User: What surface does this minibinder cover on its target, a bacterial DUF1232 domain-containing protein?

Target: MPSASEFFSFIKKHAGNLPFVREAVALYFCAIDPDIPLWAKGLAVAAIVYLLLPTDAIPDFIPFAGWTDDAGVIASAIATIGGAMNDKHFQQADQFLNS

Starting binder: MKKLKLSKKEKKKVIKELKKLHKAIKKIFKKKGLDDDEGSNAALKIVFKYIKKYRNNPKLLAVYGELFLIVYDAINGEVDLDEGFDDLIKRIKQ

Predicted structure:
Amino acid sequence: MPSASEFFSFIKKHAGNLPFVREAVALYFCAIDPDIPLWAKGLAVAAIVYLLLPTDAIPDFIPFAGWTDDAGVIASAIATIGGAMNDKHFQQADQFLNS
Amino acid sequence: MKKLKLSKKEKKKVIKELKKLHKAIKKIFKKKGLDDDEGSNAALKIVFKYIKKYRNNPKLLAVYGELFLIVYDAINGEVDLDEGFDDLIKRIKQ
Repeated sequence: MPSASEFFSFIKKHAGNLPFVREAVALYFCAIDPDIPLWAKGLAVAAIVYLLLPTDAIPDFIPFAGWTDDAGVIASAIATIGGAMNDKHFQQADQFLNS
Repeated sequence: MKKLKLSKKEKKKVIKELKKLHKAIKKIFKKKGLDDDEGSNAALKIVFKYIKKYRNNPKLLAVYGELFLIVYDAINGEVDLDEGFDDLIKRIKQ
């Protein structure tokens, strides 16, 4: 998992060009939340990793293939995680995005 | 995998894939003579191949997302790679 600093720097740099930024940040907070079941963390991690294809945190790791499909992957991940992902994670995302 | 149940056929396939990945990633980490960043990138790239393969199957996607985290934490010295793989396989068998 990229560090919070690495992930959030990427988000701040690219936010104007990315759909679903709020959802992606909420998934990150879900992924690092110790109270969330491992299957939900796994799904959140997979969605974020797929989103971060062109990232300096993992250089040369993944080509550009994933961002346009990430809307479906992100939406599916949030729907599948369901109640394990909650308003707390979206509040954390809103707080970050407004700072 | 309490919430997201895999079928018997899916479990068998996934366990076989995980054992293959375990061997491949151990081999990469054993070659410490390469730049650690390149070895780490190669290990994560292998896991990402399966994330990409299963992007439309949330049950399997969750498994390989857990694996990605295990490998990433192992690179950072926070998790033992062998224990991480063994724990994941054990949870899938349940």

Expert: It covers a largely hydrophobic helical face that includes target L38, W39, L43, V45, A46, V49 and Y50, and it also reaches target M1 and the loop around F61. The 94-residue binder mainly uses its second and third helices. All structures and binding effects here are predictions rather than measurements.

User: Binder I51 in helix 2 touches target A46, and binder L61 in helix 3 touches target L43 and A46. Is the I51T/L61I mutant predicted to bind more strongly?

Expert: No, it appears to bind far more weakly, with no reliable placement on the target. Both replacements are beta-branched and may fit these helical positions poorly, though their effects can't be separated.

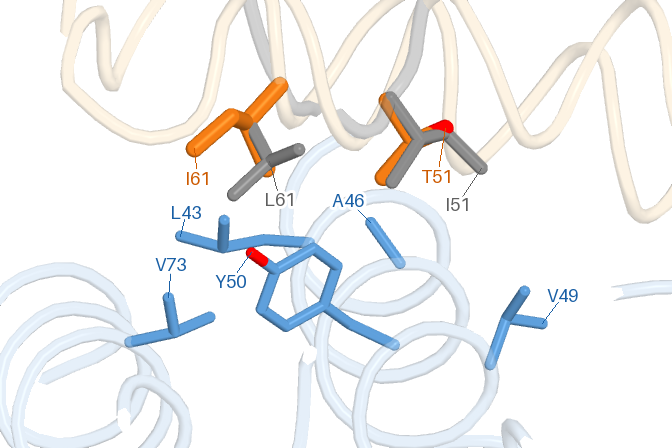
L61I and I51T overlaid on the earlier pose near target L43 and A46, with old side chains gray, new ones orange and target residues blue. Throughout, dashed lines are the polar contacts of just the one model drawn; the text counts only contacts that most of the models share.

User: Binder loop residue R55 touches target Y50 and V73 and forms a salt bridge with target D69. What does R55L, together with L61T, do to the strength of the complex?

Expert: It weakens the predicted complex. The binder shifts, with its L55 meeting target S76 and its T61 meeting target T80. Replacing both side chains may loosen the original seating.

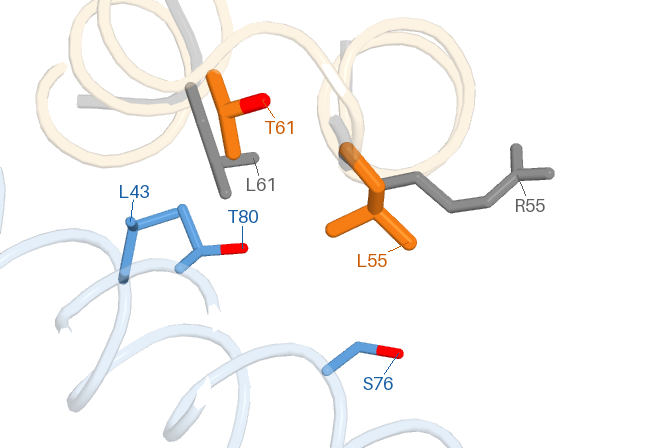
R55L and L61T near target L43, S76 and T80, with the old binder overlaid on the new pose.

User: Binder A62, L69 and R91 contact target L43, M1 and L38, respectively. Is binding better after L61M/A62L/L69I/R91K, or not?

Expert: It's predicted to be far worse, and no convincing complex forms. Crowding around target L43 is plausible, but no single mutation can be blamed.

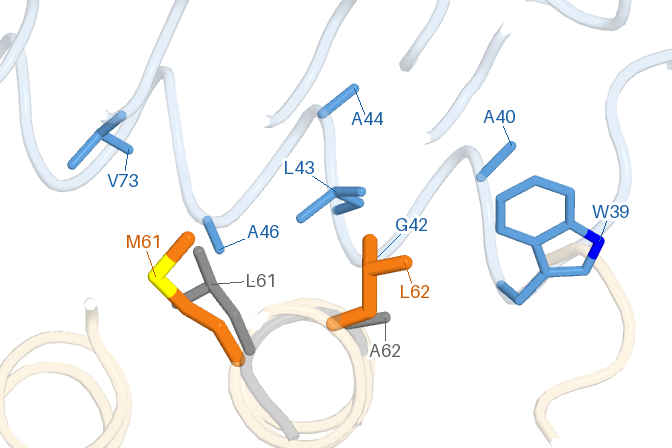
L61M and A62L overlaid on the earlier pose near target W39, L43 and A46.

User: L69A alone shortens the helix 3 side chain resting on target M1. Does this mutant retain less affinity than the current lead, still the starting design?

Expert: Yes, far less is predicted. The alanine only grazes target M1 and V45, and a new hydrogen bond from binder Y72 to target E6 doesn't compensate. This position probably needs more reach.

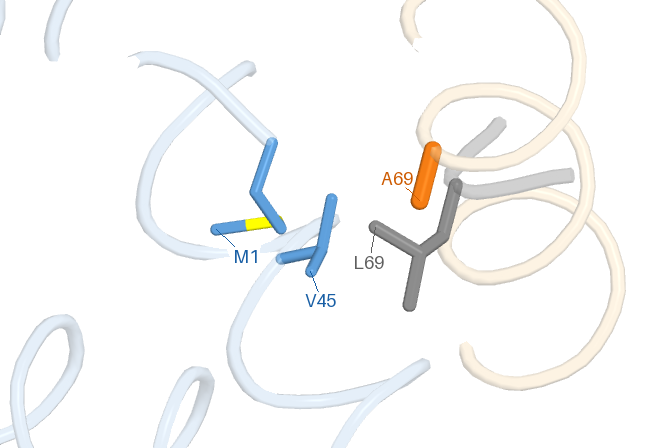
L69A beside target M1 and V45.

User: A62R/L69E puts charges where the binder meets target L43 and M1. Does that make a better binder?

Expert: No, a worse one in the model. Binder R62 meets target W39 and binder E69 forms a salt bridge with target K41, but the pose shifts and binder L4 leaves target W39 and T80. Accommodating the bulky arginine may drive that movement.

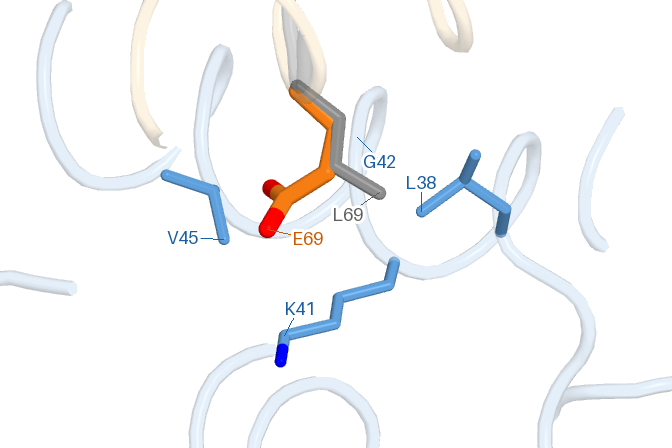
L69E near target L38 and K41, with the old binder overlaid on the new pose.

User: Any binding benefit from A62D alone, at the binder's contact with target L43?

Expert: None. It's a large predicted liability, leaving no dependable binding mode. A carboxylate probably pays heavily for shedding water against leucine.

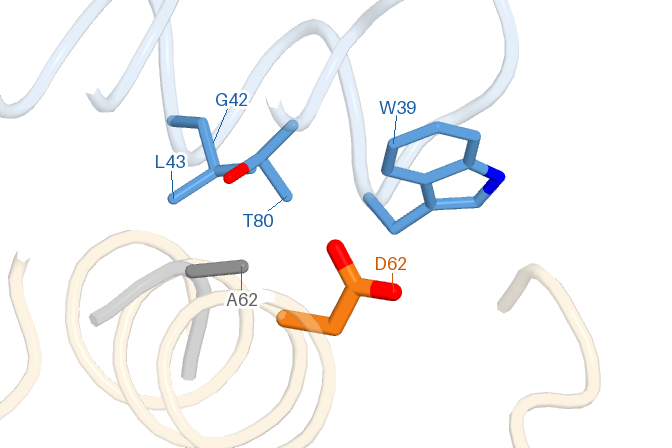
A62D near target W39, G42 and L43.

User: Binder F68 in helix 3 lies against target V45, V49 and F61. Is the F68Y mutant predicted to bind more strongly?

Expert: Yes, it appears to, and it becomes the current lead. The tyrosine keeps target V49 and binder P58 gains target L43, while several contacts with target F61 disappear. These contacts don't explain why adding a hydroxyl helps.

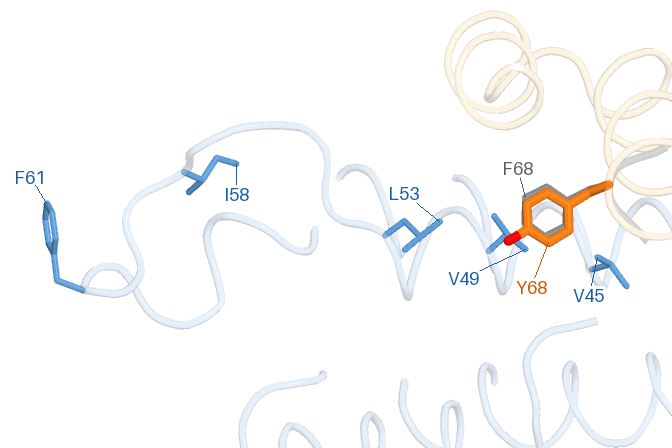
F68Y near target V45, V49 and F61.

User: Binder F48 in helix 2 now touches target V49, Y50, L53 and T55. What does F48L do to the strength of the complex?

Expert: Nothing notable is predicted, so F48 stays. Leucine retains target V49 and L53, suggesting that the aromatic ring is dispensable.

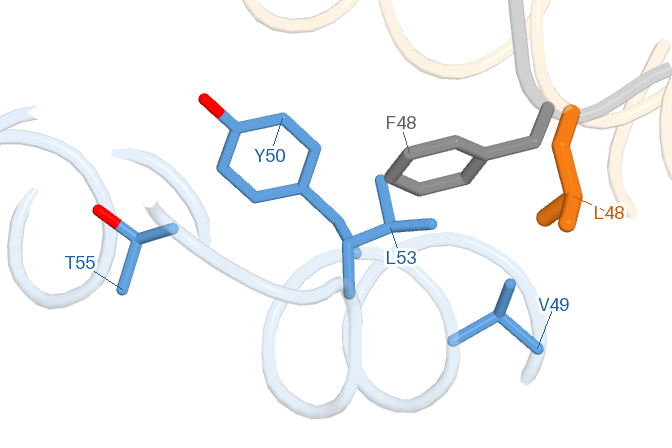
F48L near target V49, Y50, L53 and T55.

User: Binder K3 brushes target W39, and binder E66 touches target L38. Binder L69 contacts target M1, K41 and V45, while binder Y72 hydrogen-bonds to that methionine's backbone. Is binding better after K3E/E66M/L69D/Y72D, or not?

Expert: Better, by prediction, and all four mutations enter the current lead. Binder D69 and D72 both hydrogen-bond to the backbone of target M1, while binder E3 and M66 keep their predecessors' partners. The acids may suit the target's amino terminus, and methionine its hydrophobic L38, but individual contributions are unresolved.

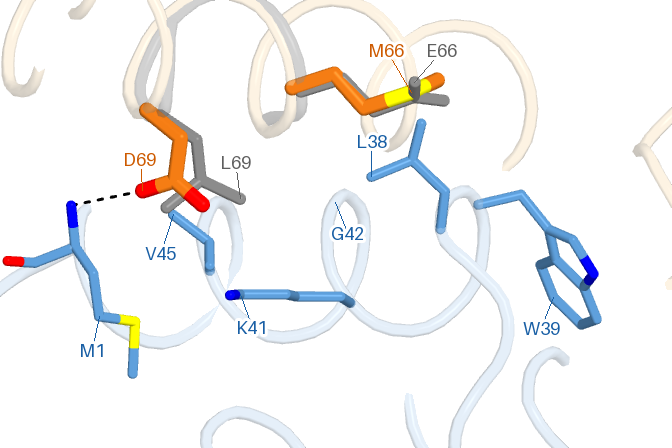
L69D and E66M near target M1, L38, K41 and V45.

User: Binder D36 sits in a loop without a lasting target contact. Does the D36T mutant retain less affinity than the current lead?

Expert: No, predicted affinity is about the same, and the mutation isn't kept. Binder M1 picks up target P37, but the threonine stays off the interface, which probably explains the indifference.

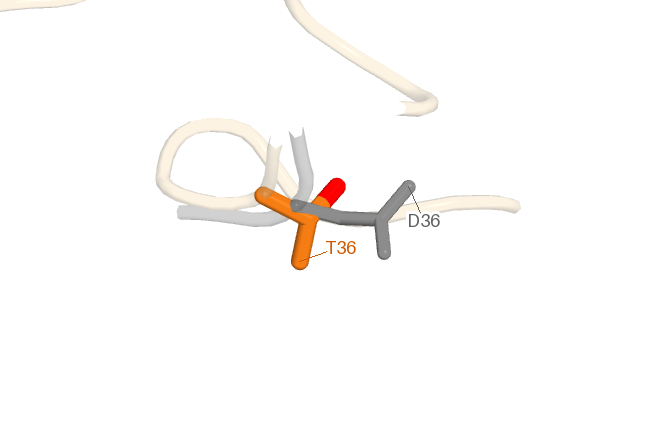
D36T, with no target residue near enough to draw.

User: Does A62E, replacing the alanine against target L43, make this a better binder?

Expert: No, a far worse one computationally, with no settled position on the target. As with aspartate, charge and added bulk seem ill suited to this hydrophobic spot.

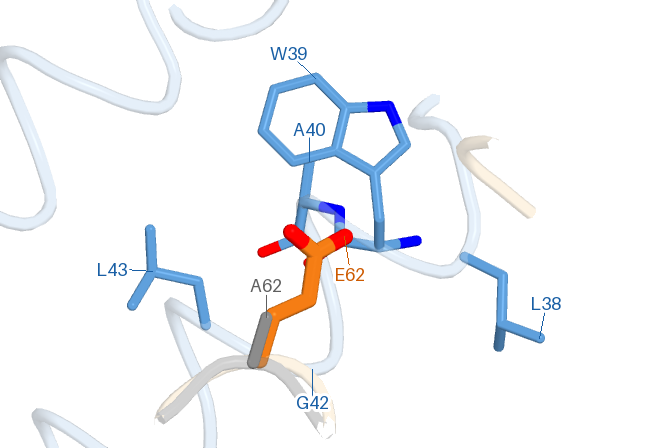
A62E overlaid on the earlier pose near target W39, G42 and L43.

User: Binder G65 in helix 3 lightly contacts target G42, V45 and A46. Any binding benefit from G65R?

Expert: None. It's a severe predicted liability, and no credible complex emerges. The two helices probably approach too closely here to admit arginine.

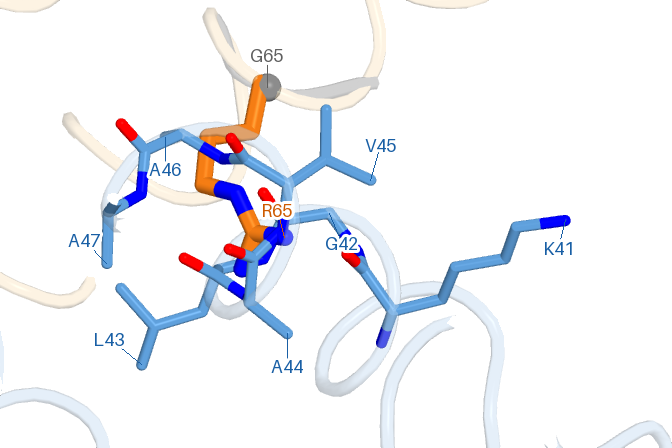
G65R overlaid on the earlier pose near target G42, V45 and A46.

User: Binder R55 still meets target Y50 and D69, and binder L61 meets target L43 and A46. Is the R55N/L61D mutant predicted to bind more strongly?

Expert: No, it appears far weaker, and its placement is uncertain. Aspartate on a hydrophobic patch is a likely cause, although losing the arginine may contribute.

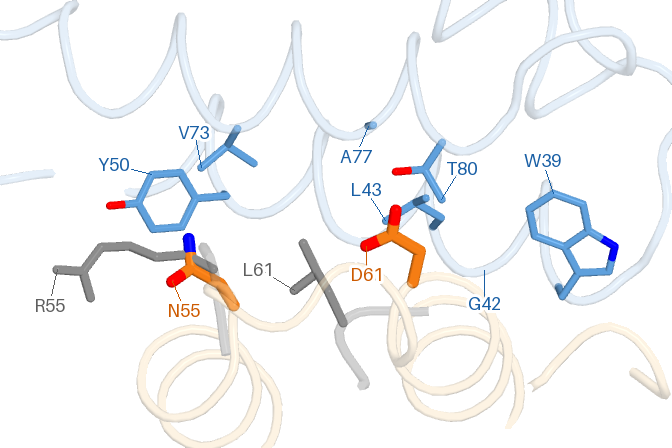
R55N and L61D overlaid on the earlier pose near target L43, Y50 and V73.

User: The backbone of binder K2 hydrogen-bonds to target W39, and binder G65 skims the target helix. What does K2L/G65A do to the strength of the complex?

Expert: It greatly weakens predicted binding, leaving no trustworthy pose. Even a methyl group may be too much at position 65, though K2L prevents a clean attribution.

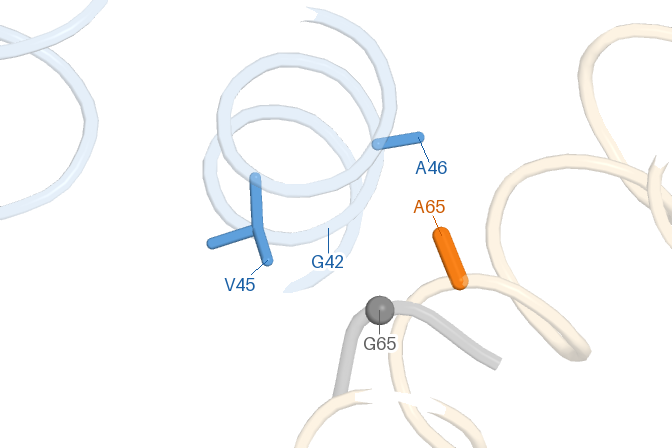
G65A beside target G42, V45 and A46.

User: Binder V14 in helix 1 has no consistent target contact, while binder F48 touches target V49 and L53. Is binding better after V14I/F48K, or not?

Expert: Better, yes, in the prediction, and this mutant becomes the current lead. Binder I14 stays off the interface, K48 touches only target L53, and binder R55 loses its salt bridge with target D69. The contacts don't account for the gain, and neither mutation is tested alone.

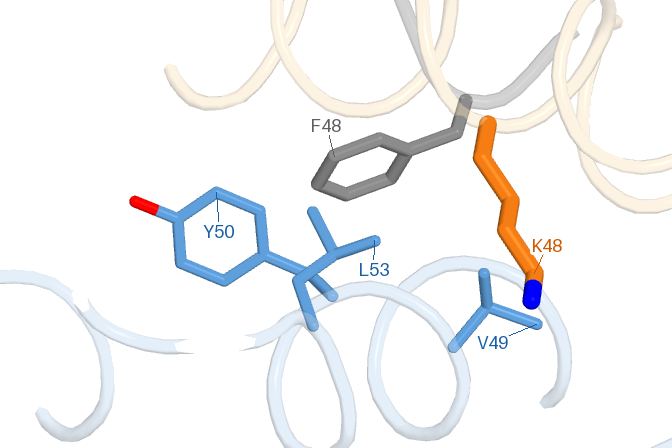
F48K near target V49, Y50 and L53.

User: The binder's own D69 touches target M1 and V45 and hydrogen-bonds to the M1 backbone. Does the D69N mutant retain less affinity than the current lead?

Expert: No, it's expected to retain about the same, so aspartate stays. Asparagine makes the same contacts, suggesting that reach and hydrogen bonding matter more here than charge.

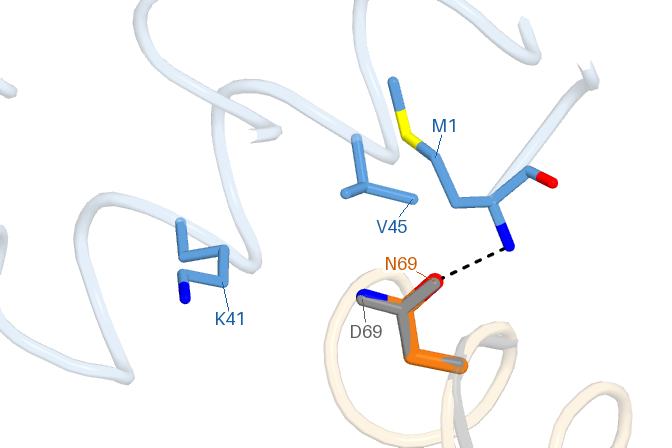
D69N near target M1, K41 and V45.

User: Binder K52 touches target L53, while binder L61, A62 and G65 face the target helix around L43 and A46. Does K52L/L61Y/A62Q/G65D make a better binder?

Expert: No, a far worse one is predicted, with no well-defined complex. Enlarging three closely fitted positions probably holds helix 3 away from the target.

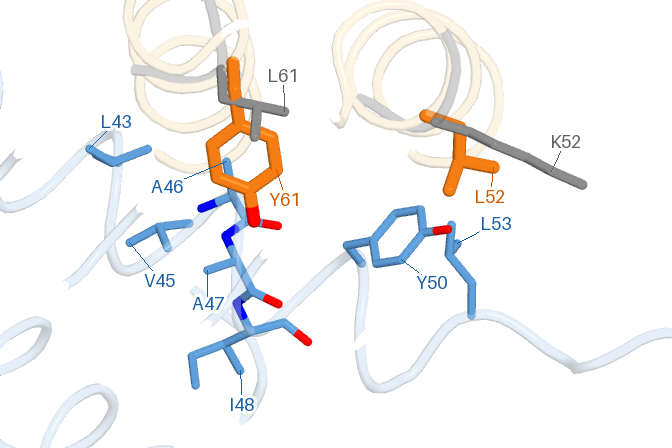
L61Y and K52L overlaid on the earlier pose near target L43, A46, Y50 and L53.

User: Binder I51 touches target A46, V49 and Y50, and binder Y68 touches target M1, V45 and V49, with K52 and L61 placed as before. Any binding benefit from I51Y/K52M/L61M/Y68F?

Expert: None. It's a large predicted liability. Binder Y51 keeps the same partners and M52 moves to target Y50, but binder M61 loses target L43 and F68 retains only target V49. Thinner packing and the reversal of F68Y may both contribute.

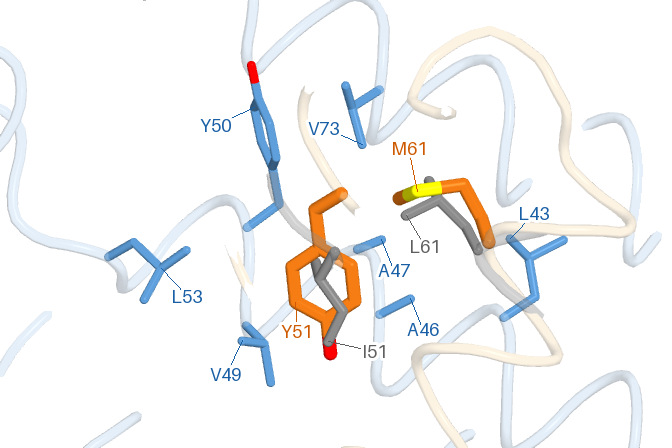
L61M and I51Y near target L43, A46, V49 and Y50.

User: Which design is best overall, and what does this target want from a binder?

Expert: The best carries K3E, V14I, F48K, E66M, F68Y, L69D and Y72D. It is predicted to bind far better than the start, through a confidently modelled interface.

Final binder: MKELKLSKKEKKKIIKELKKLHKAIKKIFKKKGLDDDEGSNAALKIVKKYIKKYRNNPKLLAVYGMLYDIVDDAINGEVDLDEGFDDLIKRIKQ

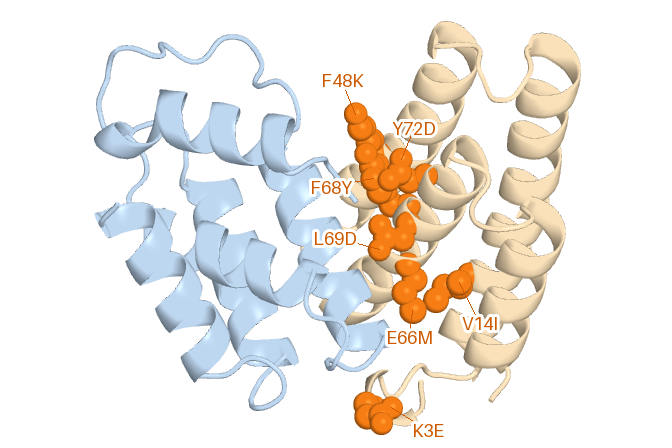
The final complex, with the target pale blue, the binder pale orange and side chains that differ from the start as orange spheres.

The predictions favor a close hydrophobic fit at the center. Binder I51 and L61 cover target L43, A46, V49 and Y50, while the small A62 and G65 appear to let helix 3 lie snugly against the target. Every mutant altering one of these four positions fares worse, although 51 and 61 never change alone.

Around that center, they favor tyrosine over phenylalanine at binder position 68, and a side chain at 69 that reaches target M1, with aspartate and asparagine about equal. Binder M66 against target L38 and binder D72 bonded to the target M1 backbone are supported only as part of a group. Position 48 needs no ring, accepting leucine or, alongside V14I, lysine.

They argue against charge or bulk at binder positions 62 and 65, polar replacements for L61, and trimming position 69 to alanine.